The starting design was a 93-residue minibinder that sat against an acyl-CoA thioesterase from Ignavibacteria through two helices, a loop and two strands.

Target: MYKSKRKINFYDCDPAGILFYAKIYELCHSAYEEMIQSFDLKEDYWSNEDYIVPIIHSEATYHKPFVYNSFAVIELAVESISSSAFKLAYACKNENGNLCVEVKTTHVFVDKKTWKKKQIKDDVRAGLFHHINK

Starting design: GIGPGDQILRFPISEDLAEFFASHYAEFMRDLRRAAANDDPDVPAPIRAVARRLRAAGIAVARIHDEDVEVMLDDAGRYVLEFRLRPEVLRGN

This is the structural model for those sequences.
């Protein structure tokens, strides 16, 4: 599991001061980027000549609002790993530890040359395994 | 995704085997298929154990797609291999 803490800024919110629902994906993606950075990969995961890693499914379940000028604690876990795909689960909690939003995403490695699914690189797989949902 | 007629089978495995699957996927699948085909003694015992359980269930291991095998934690916090078994795999043909 990877942990990230993010401030809910005024500009992330609707006029009622509540996090705009779509912004949760940006906060979660930032946690995903931080986790990948921690793998210390030799290649640039986001921009290389070998593969891309598109998100092919996303879903969010909203239990409690986040308010502006508060903090979200994002607990990111790898839910499962297959040959070419992995699933992420985000538990987005407020400062009191209450679950506010759950997010799940499915990611697939795609070969840039053939545009077909390809096996997750060994170093990426090893990093993902260390964060498998516990 | 799971299609009509697909079945899900989960095998609890050790953390070491889960890590091997995650880090050495192609080797794991080759070993699993070798063990299922002829109980190859050169295949590591943990992988041979999975192969024996699949064979005992009548599963045609050679026909399992690489994408249909995942590693995850179950609700009890155990590492599992999850197999999505398509109808053509379930007959053992």
């Amino acid at each position: 599991m990877y942990k990230s803490k993010r401030k809910i800024n005024f500009y992330d919110c609707d006029p009622a001061g509540i996090l705009f629902y779509a912004k949760i994906y940006e906060l979660c993606h930032s946690a995903y980027e931080e986790m990948i950075q921690s793998f210390d990969l030799k290649e640039d995961y986001w921009s290389n000549e070998d593969y891309i890693v598109p998100i092919i499914h996303s879903e969010a379940t909203y239990h409690k609002p986040f308010v502006y000028n508060s903090f979200a604690v994002i607990e990111l876990a790898v839910e499962s790993i297959s040959s070419s795909a992995f699933k992420l689960a985000y538990a987005c909690k407020n400062e009191n530890g209450n679950l506010c939003v759950e997010v799940k995403t499915t990611h697939v490695f795609v070969d840039k040359k053939t545009w077909k699914k390809k096996q997750i690189k060994d170093d990426v797989r090893a990093g993902l395994f260390h964060h498998i949902n516990k | 995704g799971i299609g009509p007629g697909d079945q899900i089978l989960r095998f609890p495995i050790s953390e070491d085997l889960a890590e091997f699957f995650a880090s050495h996927y192609a080797e794991f699948m080759r070993d699993l298929r070798r063990a299922a085909a002829n109980d190859d003694p050169d295949v590591p015992a943990p992988i041979r154990a999975v192969a024996r359980r699949l064979r005992a269930a009548g599963i045609a291991v050679a026909r399992i797609h690489d994408e249909d095998v995942e590693v995850m934690l179950d609700d009890a916090g155990r590492y599992v291999l999850e197999f999505r078994l398509r109808p053509e795999v379930l007959r053992g043909n």

Ala18, Glu19, Ala22 and Tyr79 of the binder gathered around the target's Phe129, while Phe21 and Ala22 made backbone hydrogen bonds to target Arg125. Binder Tyr25 lay against target Ser83, Gln119 and Arg125, and the loop residue Glu67 hydrogen-bonded to target Ser84. Binder residues 70 to 73 ran beside a target strand, with Val71 pairing backbone to backbone with its Ile81.

None of these binders was made or tested; all structures and outcomes were computed. Each step was compared with the working design, the best so far.

## Step 1: position 21

Arginine in place of Phe21 ranked worse. The phenylalanine had made a backbone hydrogen bond to target Arg125, and the variant could not be placed reliably. A positive charge so near that arginine may have been unwelcome.

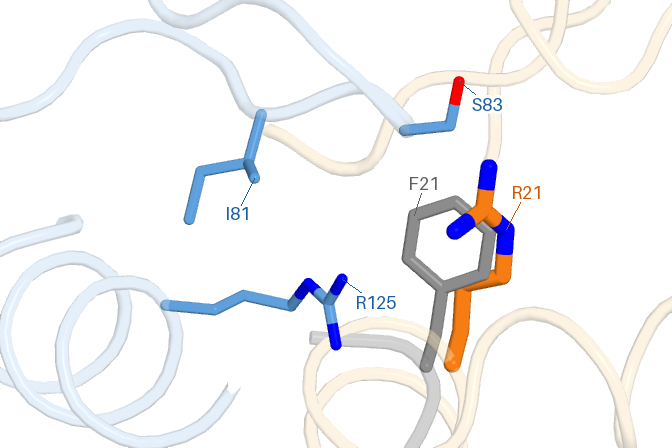
Arginine (orange) in place of Phe21 (gray), with target Ile81, Ser83 and Arg125 in blue. Only one of the repeated predictions is pictured each time, with dashes for its possible hydrogen bonds; the text follows the consensus of the predictions, so the two can differ.

## Step 2: positions 25, 73 and 79

Glutamine in place of Tyr25, histidine in place of Leu73 and phenylalanine in place of Tyr79 were together expected to hurt. The original residues had covered both ends of the site, from target Gln119 to Lys134. With the new pose uncertain, no single mutation could be blamed.

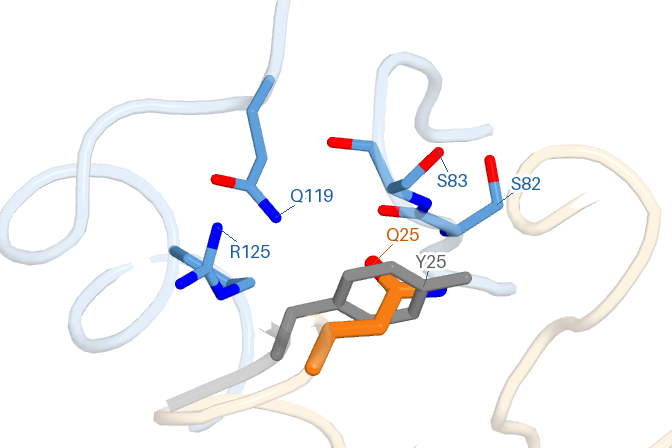
Glutamine in place of Tyr25, with target Ser83, Gln119 and Arg125.

## Step 3: positions 21 and 67

Aspartate in place of Phe21 and leucine in place of Glu67 ranked far worse. No dependable binding mode emerged. Leucine's side chain cannot hydrogen-bond to target Ser84, and position 21 had again traded an aromatic ring for a charge; either may have mattered.

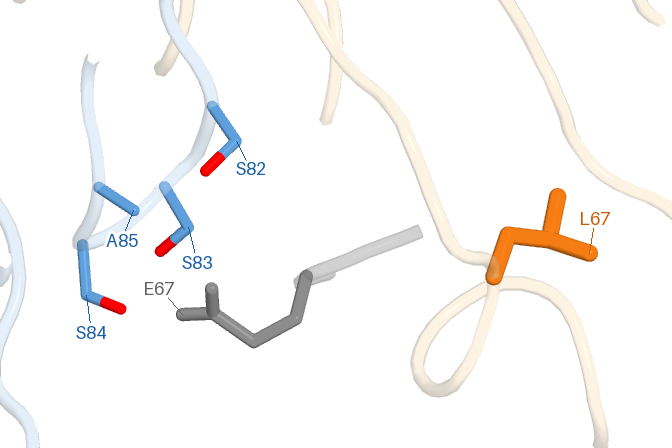
Leucine in place of Glu67, overlaid on the earlier pose, with target Ser82 to Ala85.

## Step 4: positions 19 and 66

Arginine in place of Glu19 and proline in place of Asp66 left the ranking about level. Residue 19 still leaned on target Phe129, suggesting that its charge mattered little, and residue 66 still only grazed target Ser83. Binder Phe21 and Tyr25 lost contacts with target Arg125.

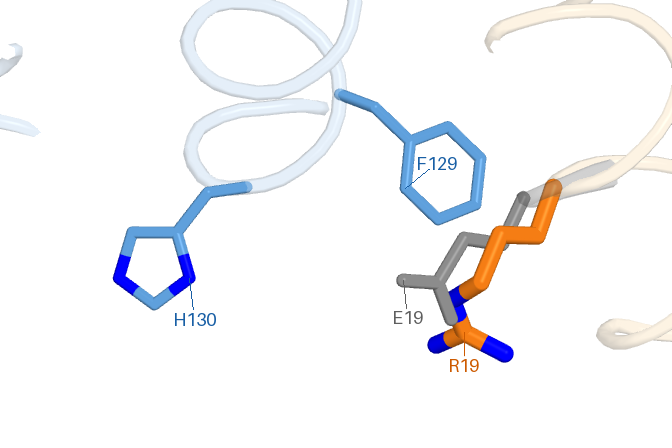
Arginine in place of Glu19, with target Phe129 and His130.

## Step 5: positions 67 and 73

Phenylalanine in place of Glu67 and tyrosine in place of Leu73 were predicted to be roughly neutral. The hydrogen bond to target Ser84 disappeared, and the tyrosine met target Lys134 but not Asn133. Glutamate's bond may have been worth little, unless the tyrosine compensated.

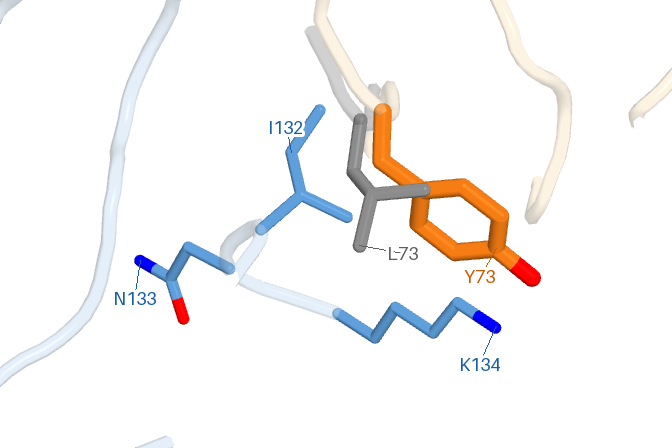
Tyrosine in place of Leu73, with target Ile132, Asn133 and Lys134.

## Step 6: position 26

Histidine in place of Ala26 ranked about the same. It hydrogen-bonded to target Gln119, which alanine had scarcely reached. However, binder Phe21 let go of target Arg125, and Tyr79 of target Ile132, perhaps cancelling the gain.

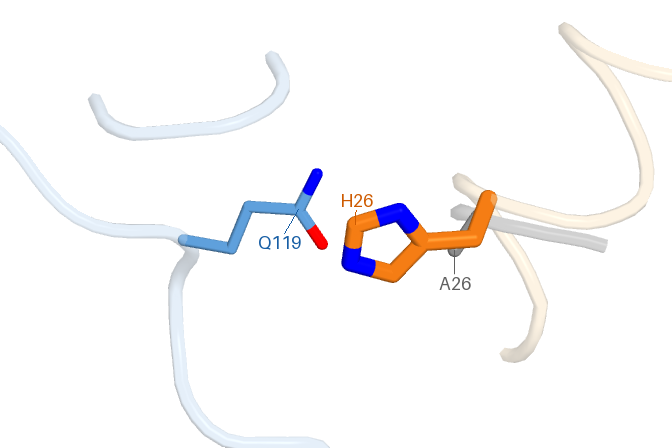
Histidine in place of Ala26, with target Gln119.

## Step 7: positions 67, 70 and 71

Asparagine in place of both Glu67 and Val71, with aspartate in place of Glu70, was predicted to destabilize the complex. The old residues had bonded to target Ser84, Ile81 and Ser80, and the new arrangement was unresolved. Asparagine and aspartate generally suit strands poorly, which may have loosened the pairing.

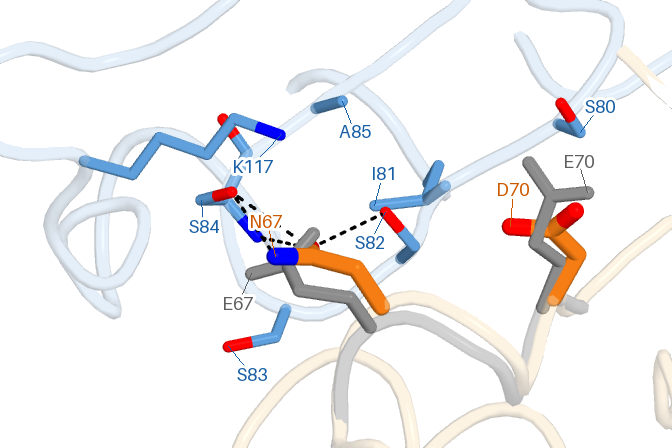
Asparagine in place of Glu67 and aspartate in place of Glu70, with target Ser80 to Ala85 and Lys117.

## Step 8: positions 15, 70 and 73

Aspartate in place of both Glu15 and Glu70, with tyrosine in place of Leu73, ranked worse. The model gave no trustworthy pose. Glu15 had only brushed target Phe129, so shortening Glu70, the partner of target Ser80, was a likelier cause, though unproven.

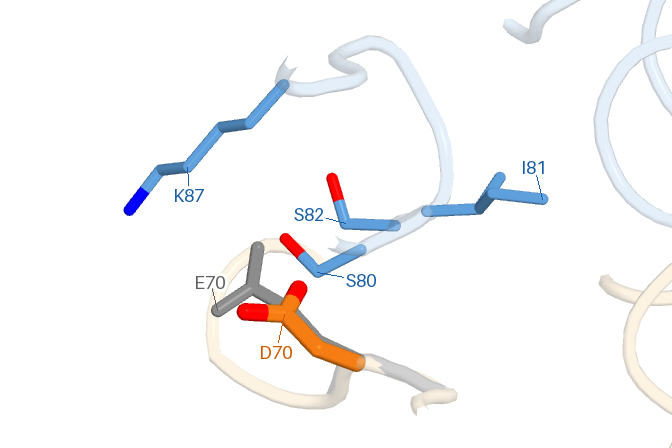
Aspartate in place of Glu70, with target Ser80, Ser82 and Lys87.

## Step 9: position 23

Alanine in place of Ser23 was expected to make little difference. It gained a backbone hydrogen bond to target Arg125 as binder Phe21 lost its own, and Tyr79 slipped off target Ile132. The starting sequence remained the working design.

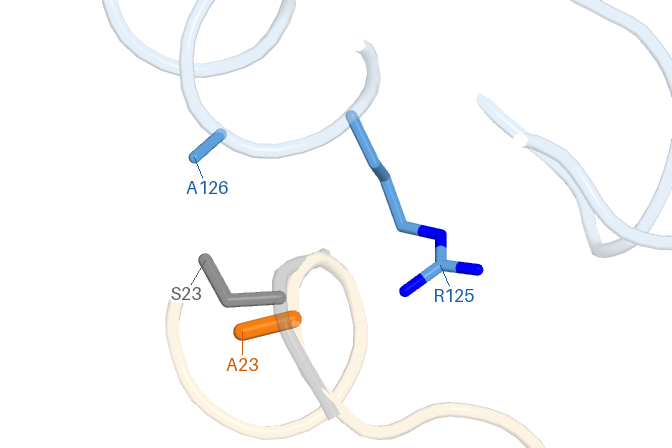
Alanine in place of Ser23, with target Arg125 and Ala126.

## Step 10: positions 22 and 25

Lysine in place of Ala22 and leucine in place of Tyr25 were expected to hurt badly. The variant found no convincing placement. Ala22 had nestled against target Arg125 and Phe129, where a long, positive side chain probably fitted poorly, although the leucine may have contributed.

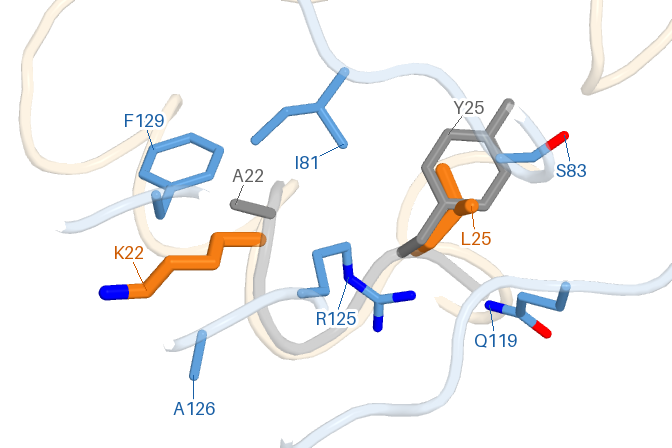
Lysine in place of Ala22 and leucine in place of Tyr25, with target Ser83, Gln119, Arg125 and Phe129.

## Step 11: positions 23 and 25

With threonine in place of Ser23 and asparagine in place of Tyr25, the variant ranked far better and became the working design. Asn25 kept tyrosine's contacts with target Ser83 and Arg125 and hydrogen-bonded to Gln119. Thr23 stayed peripheral, and Phe21 lost its bond to target Arg125. A compact amide may suit this polar patch, but neither mutation was tried alone.

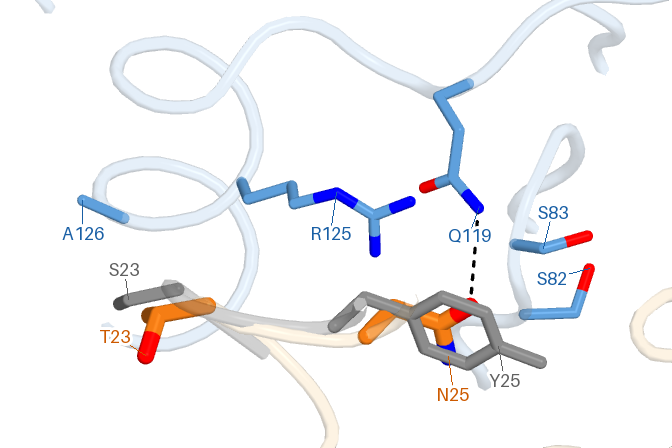
Asparagine in place of Tyr25 and threonine in place of Ser23, with target Ser83, Gln119, Arg125 and Ala126.

## Step 12: positions 19 and 72

Tyrosine in place of Glu19 and alanine in place of Met72 were predicted to destabilize the complex greatly. They still touched target Phe129 and Ser80, respectively, and binder Asn25 even gained a hydrogen bond to target Ser83. The contacts did not explain the drop.

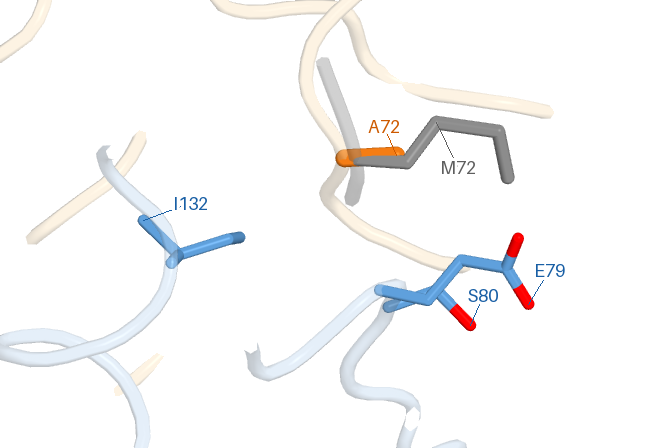
Alanine in place of Met72, with target Glu79, Ser80 and Ile132.

## Step 13: positions 23, 65 and 73

Lysine in place of Thr23, aspartate in place of His65 and phenylalanine in place of Leu73 were expected to help, and all were kept. Lys23 settled against target Ala126 and Phe73 against target Asn133, where the working design had made only glancing contact. Residue 65 still had no lasting partner, while Glu67 regained its bond to target Ser84. Closer packing at the edges possibly accounted for the gain.

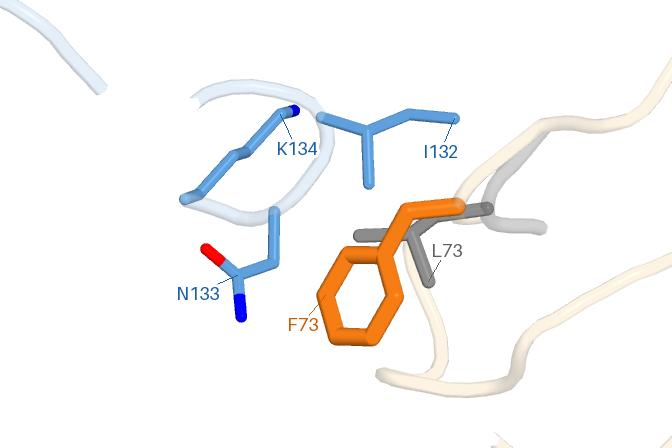
Phenylalanine in place of Leu73, with target Ile132, Asn133 and Lys134.

## Step 14: position 67

Aspartate in place of Glu67 was predicted to stabilize the complex and was carried forward. Glutamate had bonded only to target Ser84. Aspartate hydrogen-bonded to target Ser82 and Ser84 and the backbone of Ser83 and Ser84, and formed a salt bridge with Lys117. Being one carbon shorter apparently let it seat its carboxylate within the serine loop.

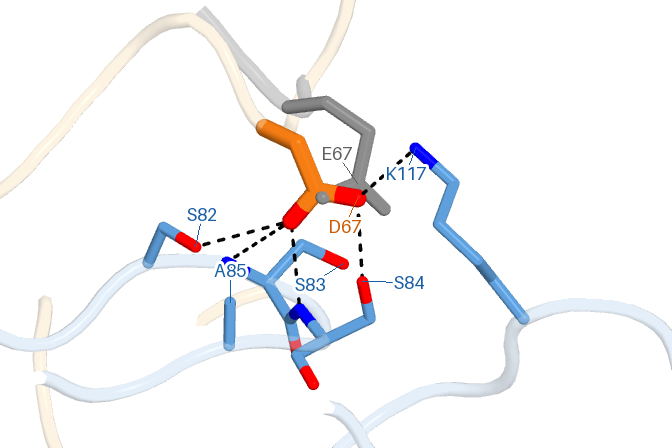
Aspartate in place of Glu67, with target Ser82 to Ala85 and Lys117.

## Step 15: positions 67, 71 and 79

Histidine in place of Asp67, leucine in place of Val71 and aspartate in place of Tyr79 ranked far worse. The pose became uncertain. Plausible costs included removing the carboxylate from the target's serine loop, disturbing the strand pairing and putting a charge beside target Phe129.

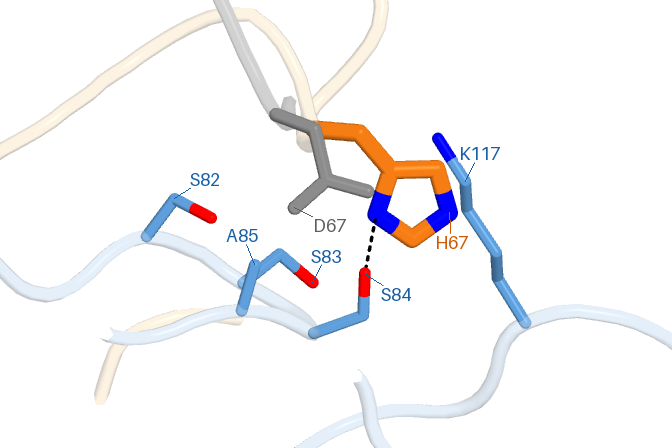
Histidine in place of Asp67, with target Ser82 to Ala85 and Lys117.

## Step 16: positions 23 and 67

Aspartate in place of Lys23 and serine in place of Asp67 were expected to hurt severely. No reliable complex was modelled. Serine could not replace the salt bridge to target Lys117, and Asp23 may have been repelled by nearby target Asp122.

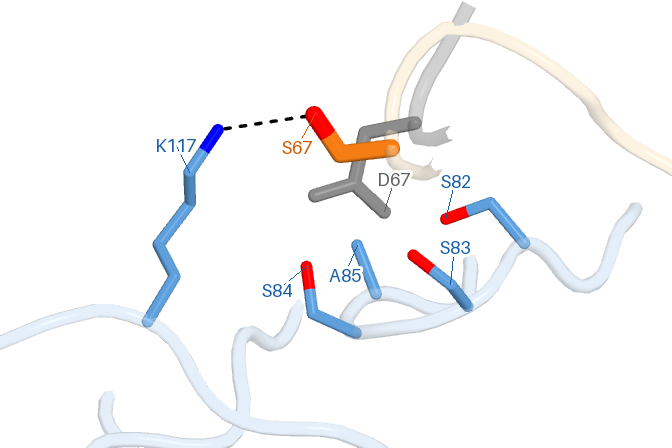
Serine in place of Asp67, with target Ser82 to Ala85 and Lys117.

## Step 17: position 70

On its own, aspartate in place of Glu70 ranked worse. It lay along target Ser80 to Ser82 but lost the hydrogen bond to Ser80 and the salt bridge that glutamate had by then formed with target Lys87. Here the longer reach seemed necessary.

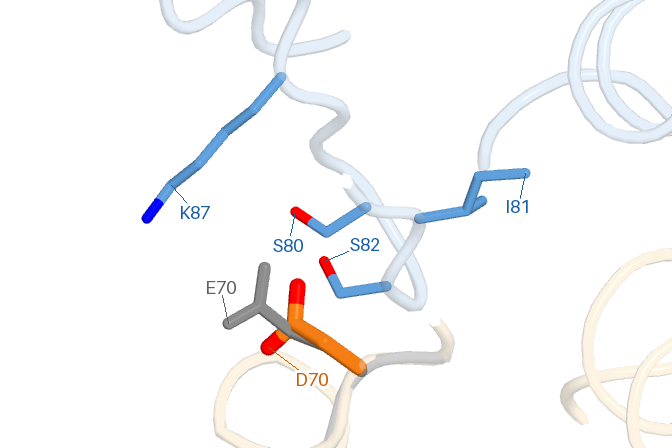
Aspartate in place of Glu70, with target Ser80, Ile81, Ser82 and Lys87.

## What the predictions favored

The best design came from step 14 and ranked far better than the start. It carried Lys23, Asn25, Asp65, Asp67 and Phe73.

Final design: GIGPGDQILRFPISEDLAEFFAKHNAEFMRDLRRAAANDDPDVPAPIRAVARRLRAAGIAVARIDDDDVEVMFDDAGRYVLEFRLRPEVLRGN

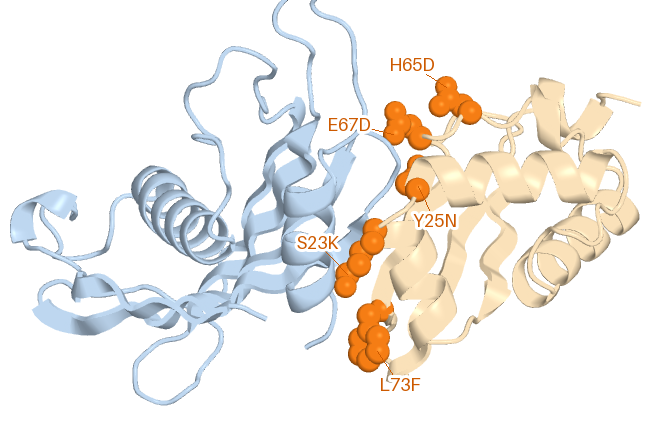
The final complex, with the target pale blue, the binder pale orange and side chains that differ from the start as orange spheres.

The predictions most clearly favored acids of a particular length: aspartate at binder position 67, for the target's serine loop and Lys117, and glutamate at 70, for its Ser80 and Lys87. Single mutations supported both choices.

The best design also retained Val71 paired with target Ile81, Met72 against target Ser80, and Ala18, Glu19, Ala22 and Tyr79 around target Phe129. A small amide at 25, a lysine at 23 and an aromatic ring at 73 were favored too, though only in combinations, and Asn25's bond to target Gln119 did not persist in the final model.

The predictions argued against shortening Glu70 or replacing Phe21 with a charged residue. Less directly, combined mutations warned against bulk at 22, acids at 23 or 79, replacing Val71, trimming Met72 and giving up Asp67.